# Nanobody recognition of a phage head-tail adapter protein

The target was a phage head-tail adapter protein from Bacillales, or possibly one domain of it.

Target sequence: MPSLKPSVGDNHNISLDDVCDLITVDTELDNLNQPVIKEEHPRQLFCARLNVSRAEFAAAGQLGLKPDLVLAVDSDEYDGENQIDYAGKRYAVYRDYLRTDGYTELYCEVKAGVHKNKPPD

Starting nanobody: QWQLVESGGGLVQAGGSLRLSCTASGFTVDTAINGWYRQTAGNEREWVAFIYTGGETRYADSVKGRFTISRDNAKNTVYLQMNSLKPEDTAVYYCAALDFDSNKPSWGQGTPVTVSS

A model of the two together, with the target as the first chain:
């Protein structure tokens, strides 16, 4: 009989044993009618870091996207936030993917130079 | 199956404005990453802007503050508003959408933009 390899990847539960901050950004217009960041609202979630697949690198690379991070979060706790702080870096979510097991994968690119203006108190 | 059709290109004087449109069929624009690119003769396509599935945007340094990418989900259309145009913005402009199911981008046919000095 031929040997059958078990499918270990399909049966693994994700363990959310890391943390990230999902960022909501409030903007306003300045005196020159240009949008500036008024305030950022972090909301901390448990997450798990996943590998960026070779297929993701190849597909995104054809448009010049640079995938750098994939995080899994509980789908019930994700509200569609577009920015994440993780491991000391700010990321933009360029797509998400809803899994059938109750987790959502957030596909992220490093966000260069977010200008943060808060009014002085 | 995925089709992208650009429109809105033309001749404009420097300092002027132009809005490009990219109407999609075969998918909804909020399920893909959409981008604008431009190309001059003899050069590689240059990335201009992205709009991500959740609405986050990114711009090339050469167009920041002058160009705005946006979308209208009801019309299934992505826009590039180009203000303060310069002669160096002269190019053929292409829209693109990344199909994550096939891992291939879809490209429009291009719309030429000429900025006269």
């Amino acid at each position: 009989m031929p040997s059958l390899k078990p499918s270990v990847g399909d049966n693994h539960n994700i363990s959310l044993d890391d943390v990230c901050d999902l960022i909501t950004v409030d903007t306003e217009l300045d005196n020159l009618n240009q949008p500036v960041i008024k305030e950022e609202h972090p909301r901390q979630l448990f997450c798990a870091r996943l590998n960026v697949s070779r297929a993701e690198f190849a597909a995104a690379g054809q448009l010049g996207l640079k995938p750098d991070l994939v995080l899994a979060v509980d789908s019930d706790e994700y509200d569609g936030e577009n920015q994440i702080d993780y491991a000391g870096k700010r990321y933009a979510v360029y797509r998400d993917y809803l899994r059938t097991d109750g987790y959502t994968e957030l596909y992220c690119e490093v966000k260069a130079g977010v200008h943060k203006n808060k009014p002085p108190d | 199956q995925w089709q992208l059709v650009e429109s809105g290109g033309g001749l404009v004087q420097a300092g002027g404005s132009l809005r490009l449109s990219c109407t999609a069929s075969g998918f909804t624009v909020d399920t893909a990453i959409n981008g604008w690119y431009r190309q001059t003769a003899g050069n590689e396509r240059e990335w201009v802007a992205f709009i991500y599935t959740g609405g986050e945007t990114r711009y090339a340094d050469s167009v920041k503050g002058r160009f705005t990418i946006s979308r209208d989900n009801a019309k299934n259309t992505v826009y590039l508003q180009m203000n303060s145009l310069k002669p160096e913005d002269t190019a053929v402009y292409y829209c693109a959408a990344l199909d994550f199911d096939s891992n291939k981008p879809s490209w429009g046919q291009g719309t030429p933009v000429t900025v006269s000095s």

The site on the target combined a helix bearing E56, A59, Q62 and L63, the following loop at L65, and strands carrying Q83, A92 to R95 and E109, with N82 and K111 in adjoining loops. The binder's CDR2 lay against the strands, its CDR3 mainly against the helix, and its framework residues Y37 and W107 against target L63. Numbering runs sequentially along each chain and follows no antibody scheme.

All structures and outcomes here are computed predictions, plausible but unverified by measurement.

## K104→Y

K104, in the binder's CDR3, only grazed target Q62. As for its replacement by tyrosine, the binder ended up with far worse predicted binding than the starting design. The variant could not be placed on the target with confidence. So faint a contact did not explain the loss, although a large ring may have disturbed the loop.

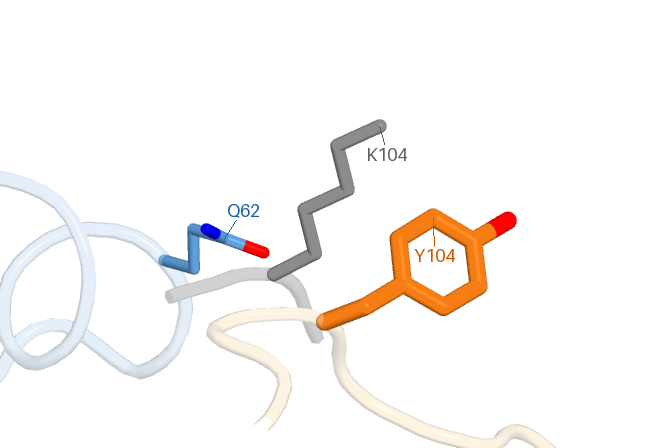
K104→Y near target Q62, with the old side chain in gray, the new one in orange and the target in blue. The close-ups each come from a single predicted structure, whose polar contacts are dashed; a bond that most other predictions lack is treated as absent in the text.

## F100→L

F100 in CDR3 rested against target E56, Y94 and R95. With leucine there, predicted binding deteriorated sharply versus the running best, and no reliable complex emerged. Leucine is also hydrophobic, so the broad, flat face of the ring probably mattered, as it often does beside tyrosine and arginine.

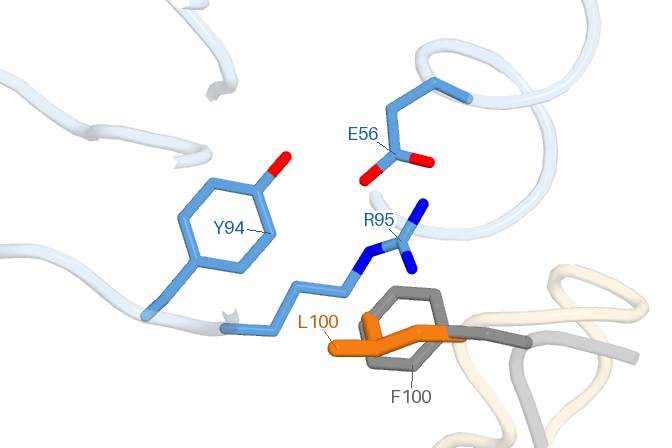
F100→L laid onto the earlier design's pose, with target E56, Y94 and R95.

## Y52→T

Y52 in CDR2 lay against target L65, A92 and Y94 and formed a hydrogen bond with E109. Swapped into the running best, threonine severely impaired predicted binding, leaving the binder's position uncertain. Threonine retains a hydroxyl, but it was presumably too short either to cover the hydrophobic patch or to reach the carboxylate.

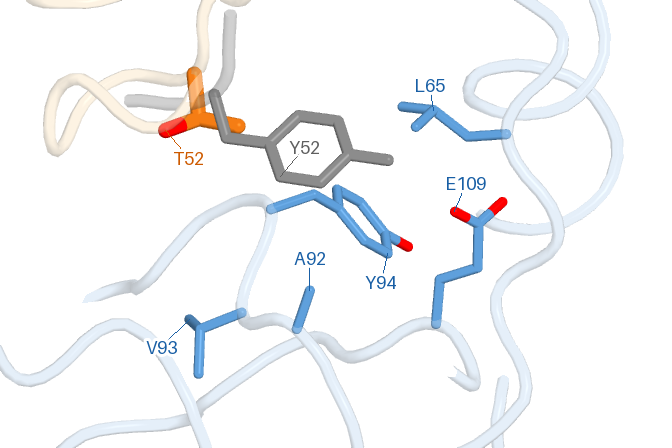
Y52→T among target L65, A92, V93, Y94 and E109.

## A97→M

A97 in CDR3 made only marginal contact with target L63. Our model estimated that methionine here diminished binding. It gave no dependable arrangement of the two chains. With so little direct contact to lose, the longer side chain may instead have crowded the binder's own structure at the base of CDR3.

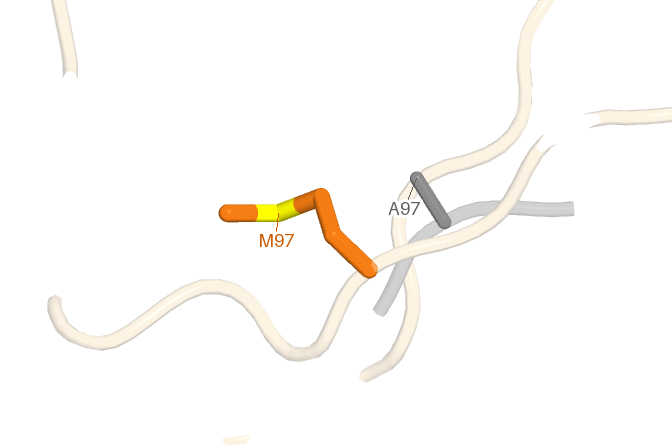
A97→M, with no target residue close enough to be drawn.

## R58→K

R58 in CDR2 formed a salt bridge with target E109. Put simply, lysine was predicted to make the binder stick less tightly. Although the charge was conserved, the variant had no well-defined binding mode. Arginine's greater reach and its ability to offer a carboxylate paired hydrogen bonds may explain the difference.

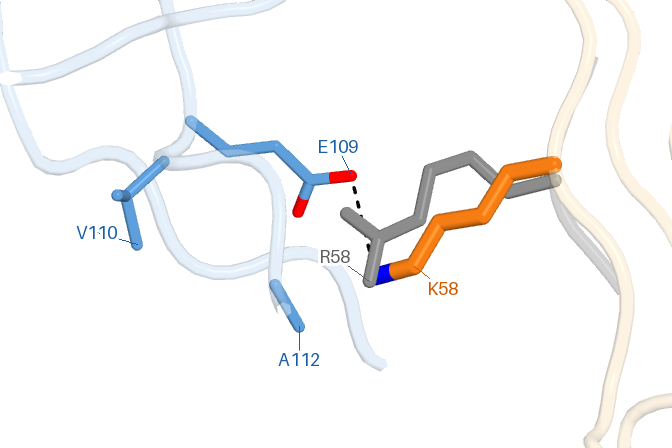
R58→K with target E109, V110 and A112.

## T53→I

T53 in CDR2 touched target R95 and was hydrogen-bonded to the backbone of target Y94 through both its main chain and its side chain. With isoleucine in its place, the binder ended up binding better in the model, and this variant became the running best.

I53 kept the main-chain bond and the contact with R95. The hydroxyl's bond was gone, as was a contact between binder I33 and target L65. A larger nonpolar surface against the aliphatic stem of R95 plausibly outweighed these losses, while the retained β-branching suited an extended backbone.

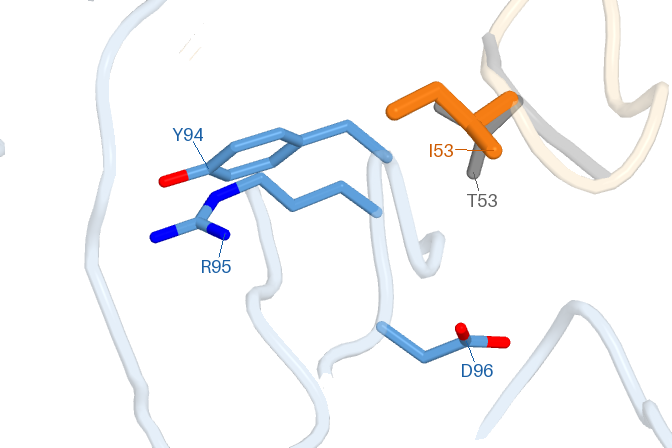
T53→I beside target Y94, R95 and D96.

## E56→N

The binder's E56, in CDR2, touched and hydrogen-bonded to target Q83 and formed a salt bridge with K111. On substitution by asparagine, modelled binding deteriorated versus the running best.

N56 turned to target N82, lying against it and bonding to its backbone, while binder I33 regained target L65. These contacts apparently did not make up for those of the longer, charged glutamate.

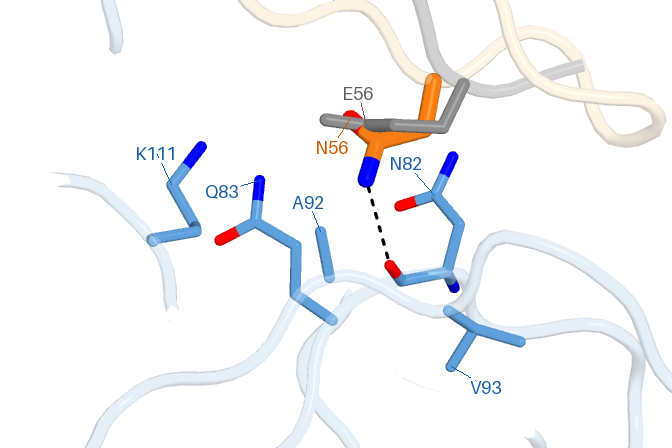
Binder E56→N with target N82, Q83 and K111.

## K104→H

The running best still carried K104, at the fringe of the interface by target Q62. Swapping in histidine left predicted binding essentially unaltered, and lysine was retained.

H104 made no persistent contact with the target, and the backbone hydrogen bond between binder N103 and target Q62 disappeared. Lysine itself thus seemed dispensable, suggesting that the earlier result with tyrosine reflected that larger ring more than the loss of charge.

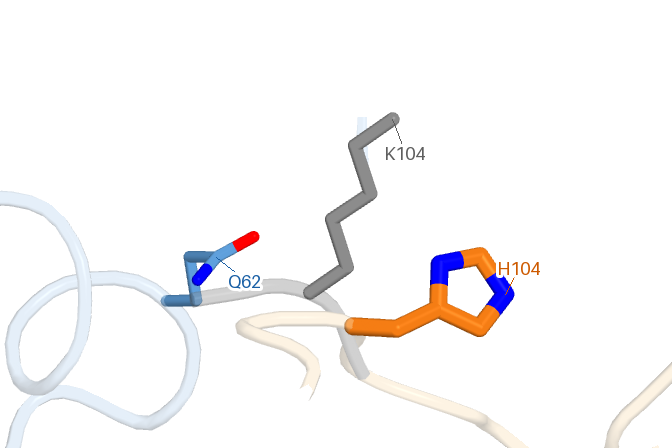
K104→H near target Q62.

## A97→W

Binder A97, which scarcely reached target L63, was next exchanged for tryptophan. Our model estimated that this greatly diminished binding, and it found no convincing pose. The penalty exceeded that of methionine, consistent with a confined position unable to house a rigid indole.

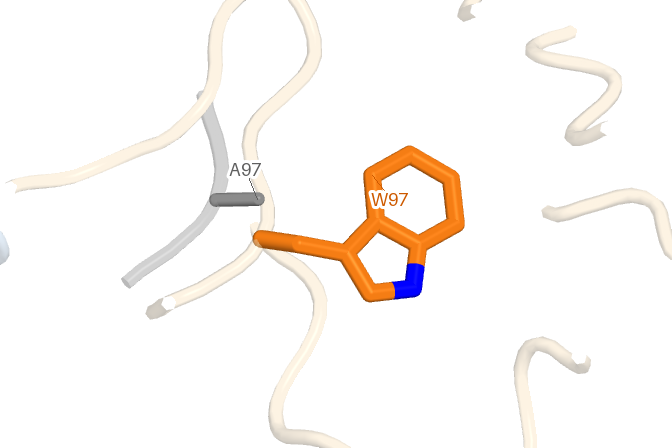
A97→W, with no target residue near enough to appear.

## A96→V

The neighbouring CDR3 residue, A96, also just brushed target L63. In short, valine made the binder hold less tightly in the prediction.

V96 pressed against L63, but the pose shifted and binder Y37 and W107 both lost their packing against that leucine. Binder E56 now met target A92, and binder T68 met target P35. The added methyl groups may have acted as a wedge, gaining local contact at the expense of the wider fit.

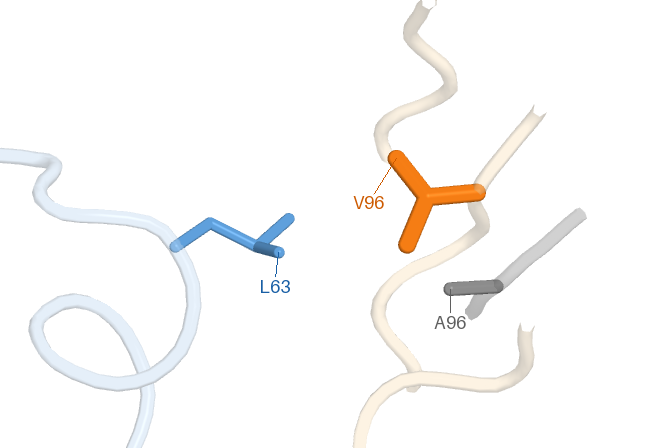
A96→V beside target L63.

## G54→E

G54 in CDR2 made a hydrogen bond from its backbone to target N82. As for glutamate at this position, predicted binding ended up far worse, with no trustworthy placement of the binder. Glycine permits close approach and backbone angles that other residues resist. Either property could have been needed, and the added charge may also have contributed.

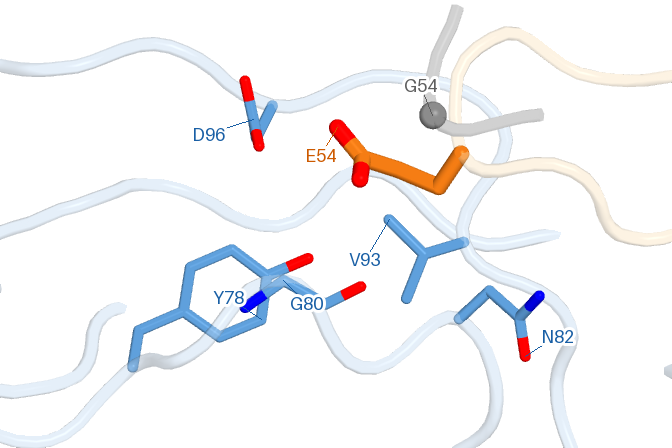
G54→E with target Y78, G80, N82, V93 and D96.

## I33→V

In the running best, I33 of CDR1 contacted target Y94. With valine, computed binding improved over that design, and the substitution was carried forward alongside I53.

Although smaller by a methylene group, V33 touched both L65 and Y94 of the target. The more compact branched side chain probably settled more easily against this hydrophobic pair.

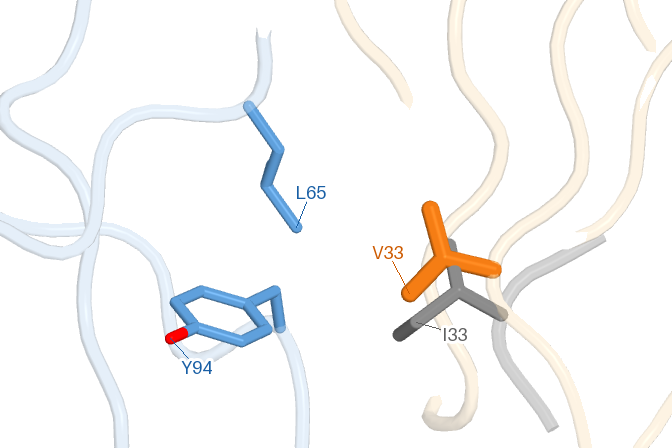
I33→V with target L65 and Y94.

## E56→Q

Binder E56 still touched and hydrogen-bonded to target Q83, although the running best now lacked its salt bridge to K111. Introduced into that design, glutamine impaired predicted binding.

Q56 lay against target N82 instead, and binder G54 lost its backbone bond to that residue. Glutamine matches glutamate in length, so shortening could not account for both amide variants. Both gave up Q83, suggesting that the carboxylate helped to hold this edge of CDR2 in place.

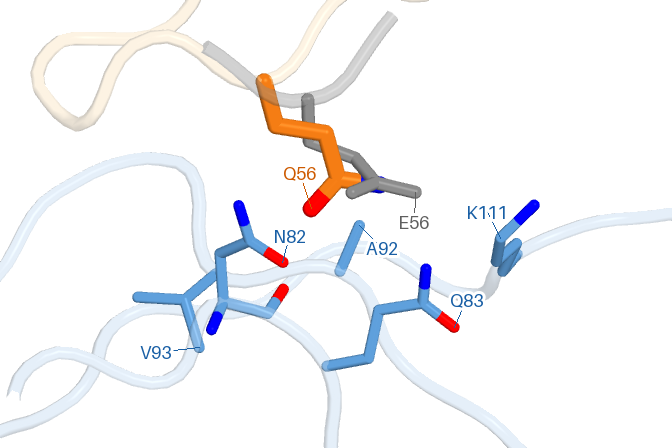
Binder E56→Q with target N82, Q83 and K111.

## A97→V

Valine was a more modest enlargement of binder A97, with its glancing contact to target L63. The model estimated that it diminished binding greatly, and the complex could not be confidently defined.

Valine fared worse than the larger methionine, so volume alone did not set the penalty. A tight space within the binder might tolerate a flexible chain less badly than a β-branch or a rigid ring, although the target contacts could not establish this.

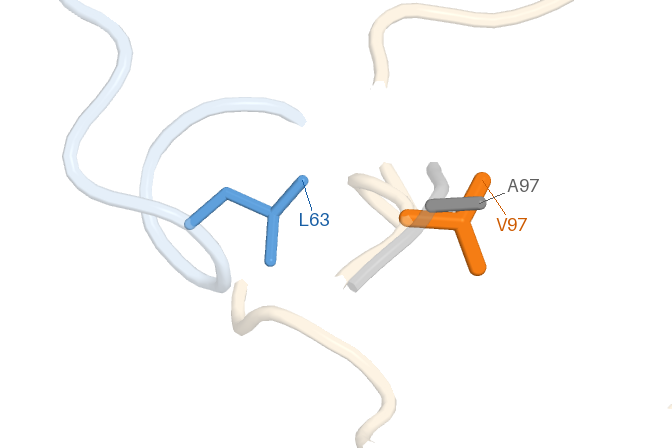
A97→V superimposed on the earlier design's pose, with target L63.

## P105→A

P105 in CDR3 sat against target Q62. Put simply, alanine was predicted to make the binder stick more tightly, and it joined V33 and I53 in the running best.

A105 preserved the contact and added a hydrogen bond from its backbone to Q62, while binder W107 lost its packing against target L63. Proline lacks an amide hydrogen and restricts the main chain, so removing its ring probably made the new bond possible.

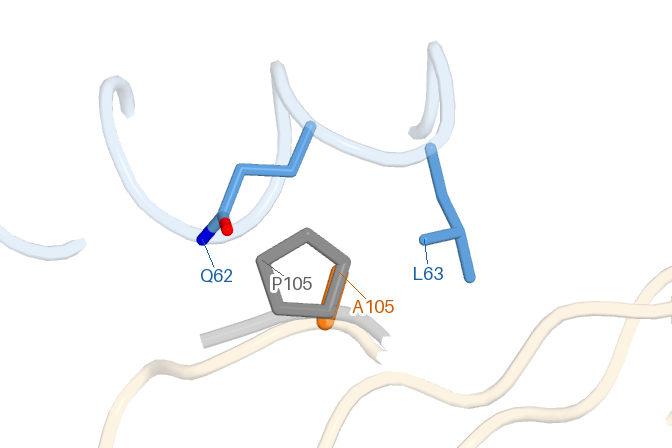
P105→A beside target Q62 and L63.

## L98→Q

L98 in CDR3 covered A59 and L63 on the target helix. With glutamine there, the binder ended up with far weaker predicted binding and no credible bound pose. A polar amide on this nonpolar face would probably have shed water without finding replacement hydrogen bonds.

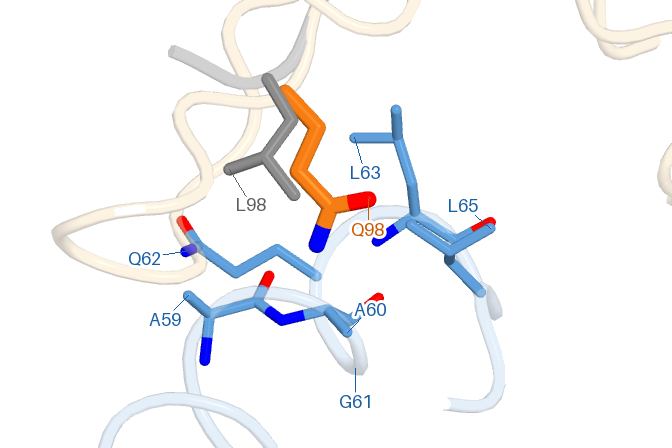
L98→Q overlaid on the earlier design's pose, with target A59 to L63 and L65.

## The final design and the preferences of the site

The best design overall combined I33→V, T53→I and P105→A. Its interface was modelled with confidence, and its predicted binding was far better than that of the starting nanobody.

Final sequence: QWQLVESGGGLVQAGGSLRLSCTASGFTVDTAVNGWYRQTAGNEREWVAFIYIGGETRYADSVKGRFTISRDNAKNTVYLQMNSLKPEDTAVYYCAALDFDSNKASWGQGTPVTVSS

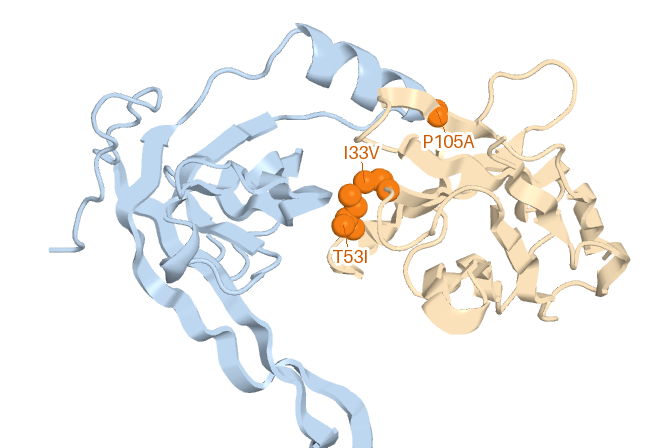
The whole final complex, with the target in pale blue, the binder in pale orange and the side chains that differ from the start as orange spheres.

The predictions favored a hydrophobic centre over target A59, L63, L65 and Y94, supplied by the binder's aromatic Y52 and F100, aliphatic L98 and compact V33. Binder Y37 and F50 also contributed contacts, although neither was varied. At binder position 53, a branched nonpolar side chain was preferred against target R95, with the main chain bonded to Y94.

Around that centre, they favored specific polar partners: binder Y52 and R58 for target E109, binder E56 for target Q83, and the backbone of binder A105 for target Q62. Even conservative exchanges, to lysine at 58 or an amide at 56, weakened predicted binding.

Small residues mattered as well, with glycine preferred at binder position 54 and alanine at 96 and 97. The predictions argued against added bulk at those positions, and against glutamine at 98, tyrosine at 104, proline at 105 or the loss of the aromatic ring at 52 or 100.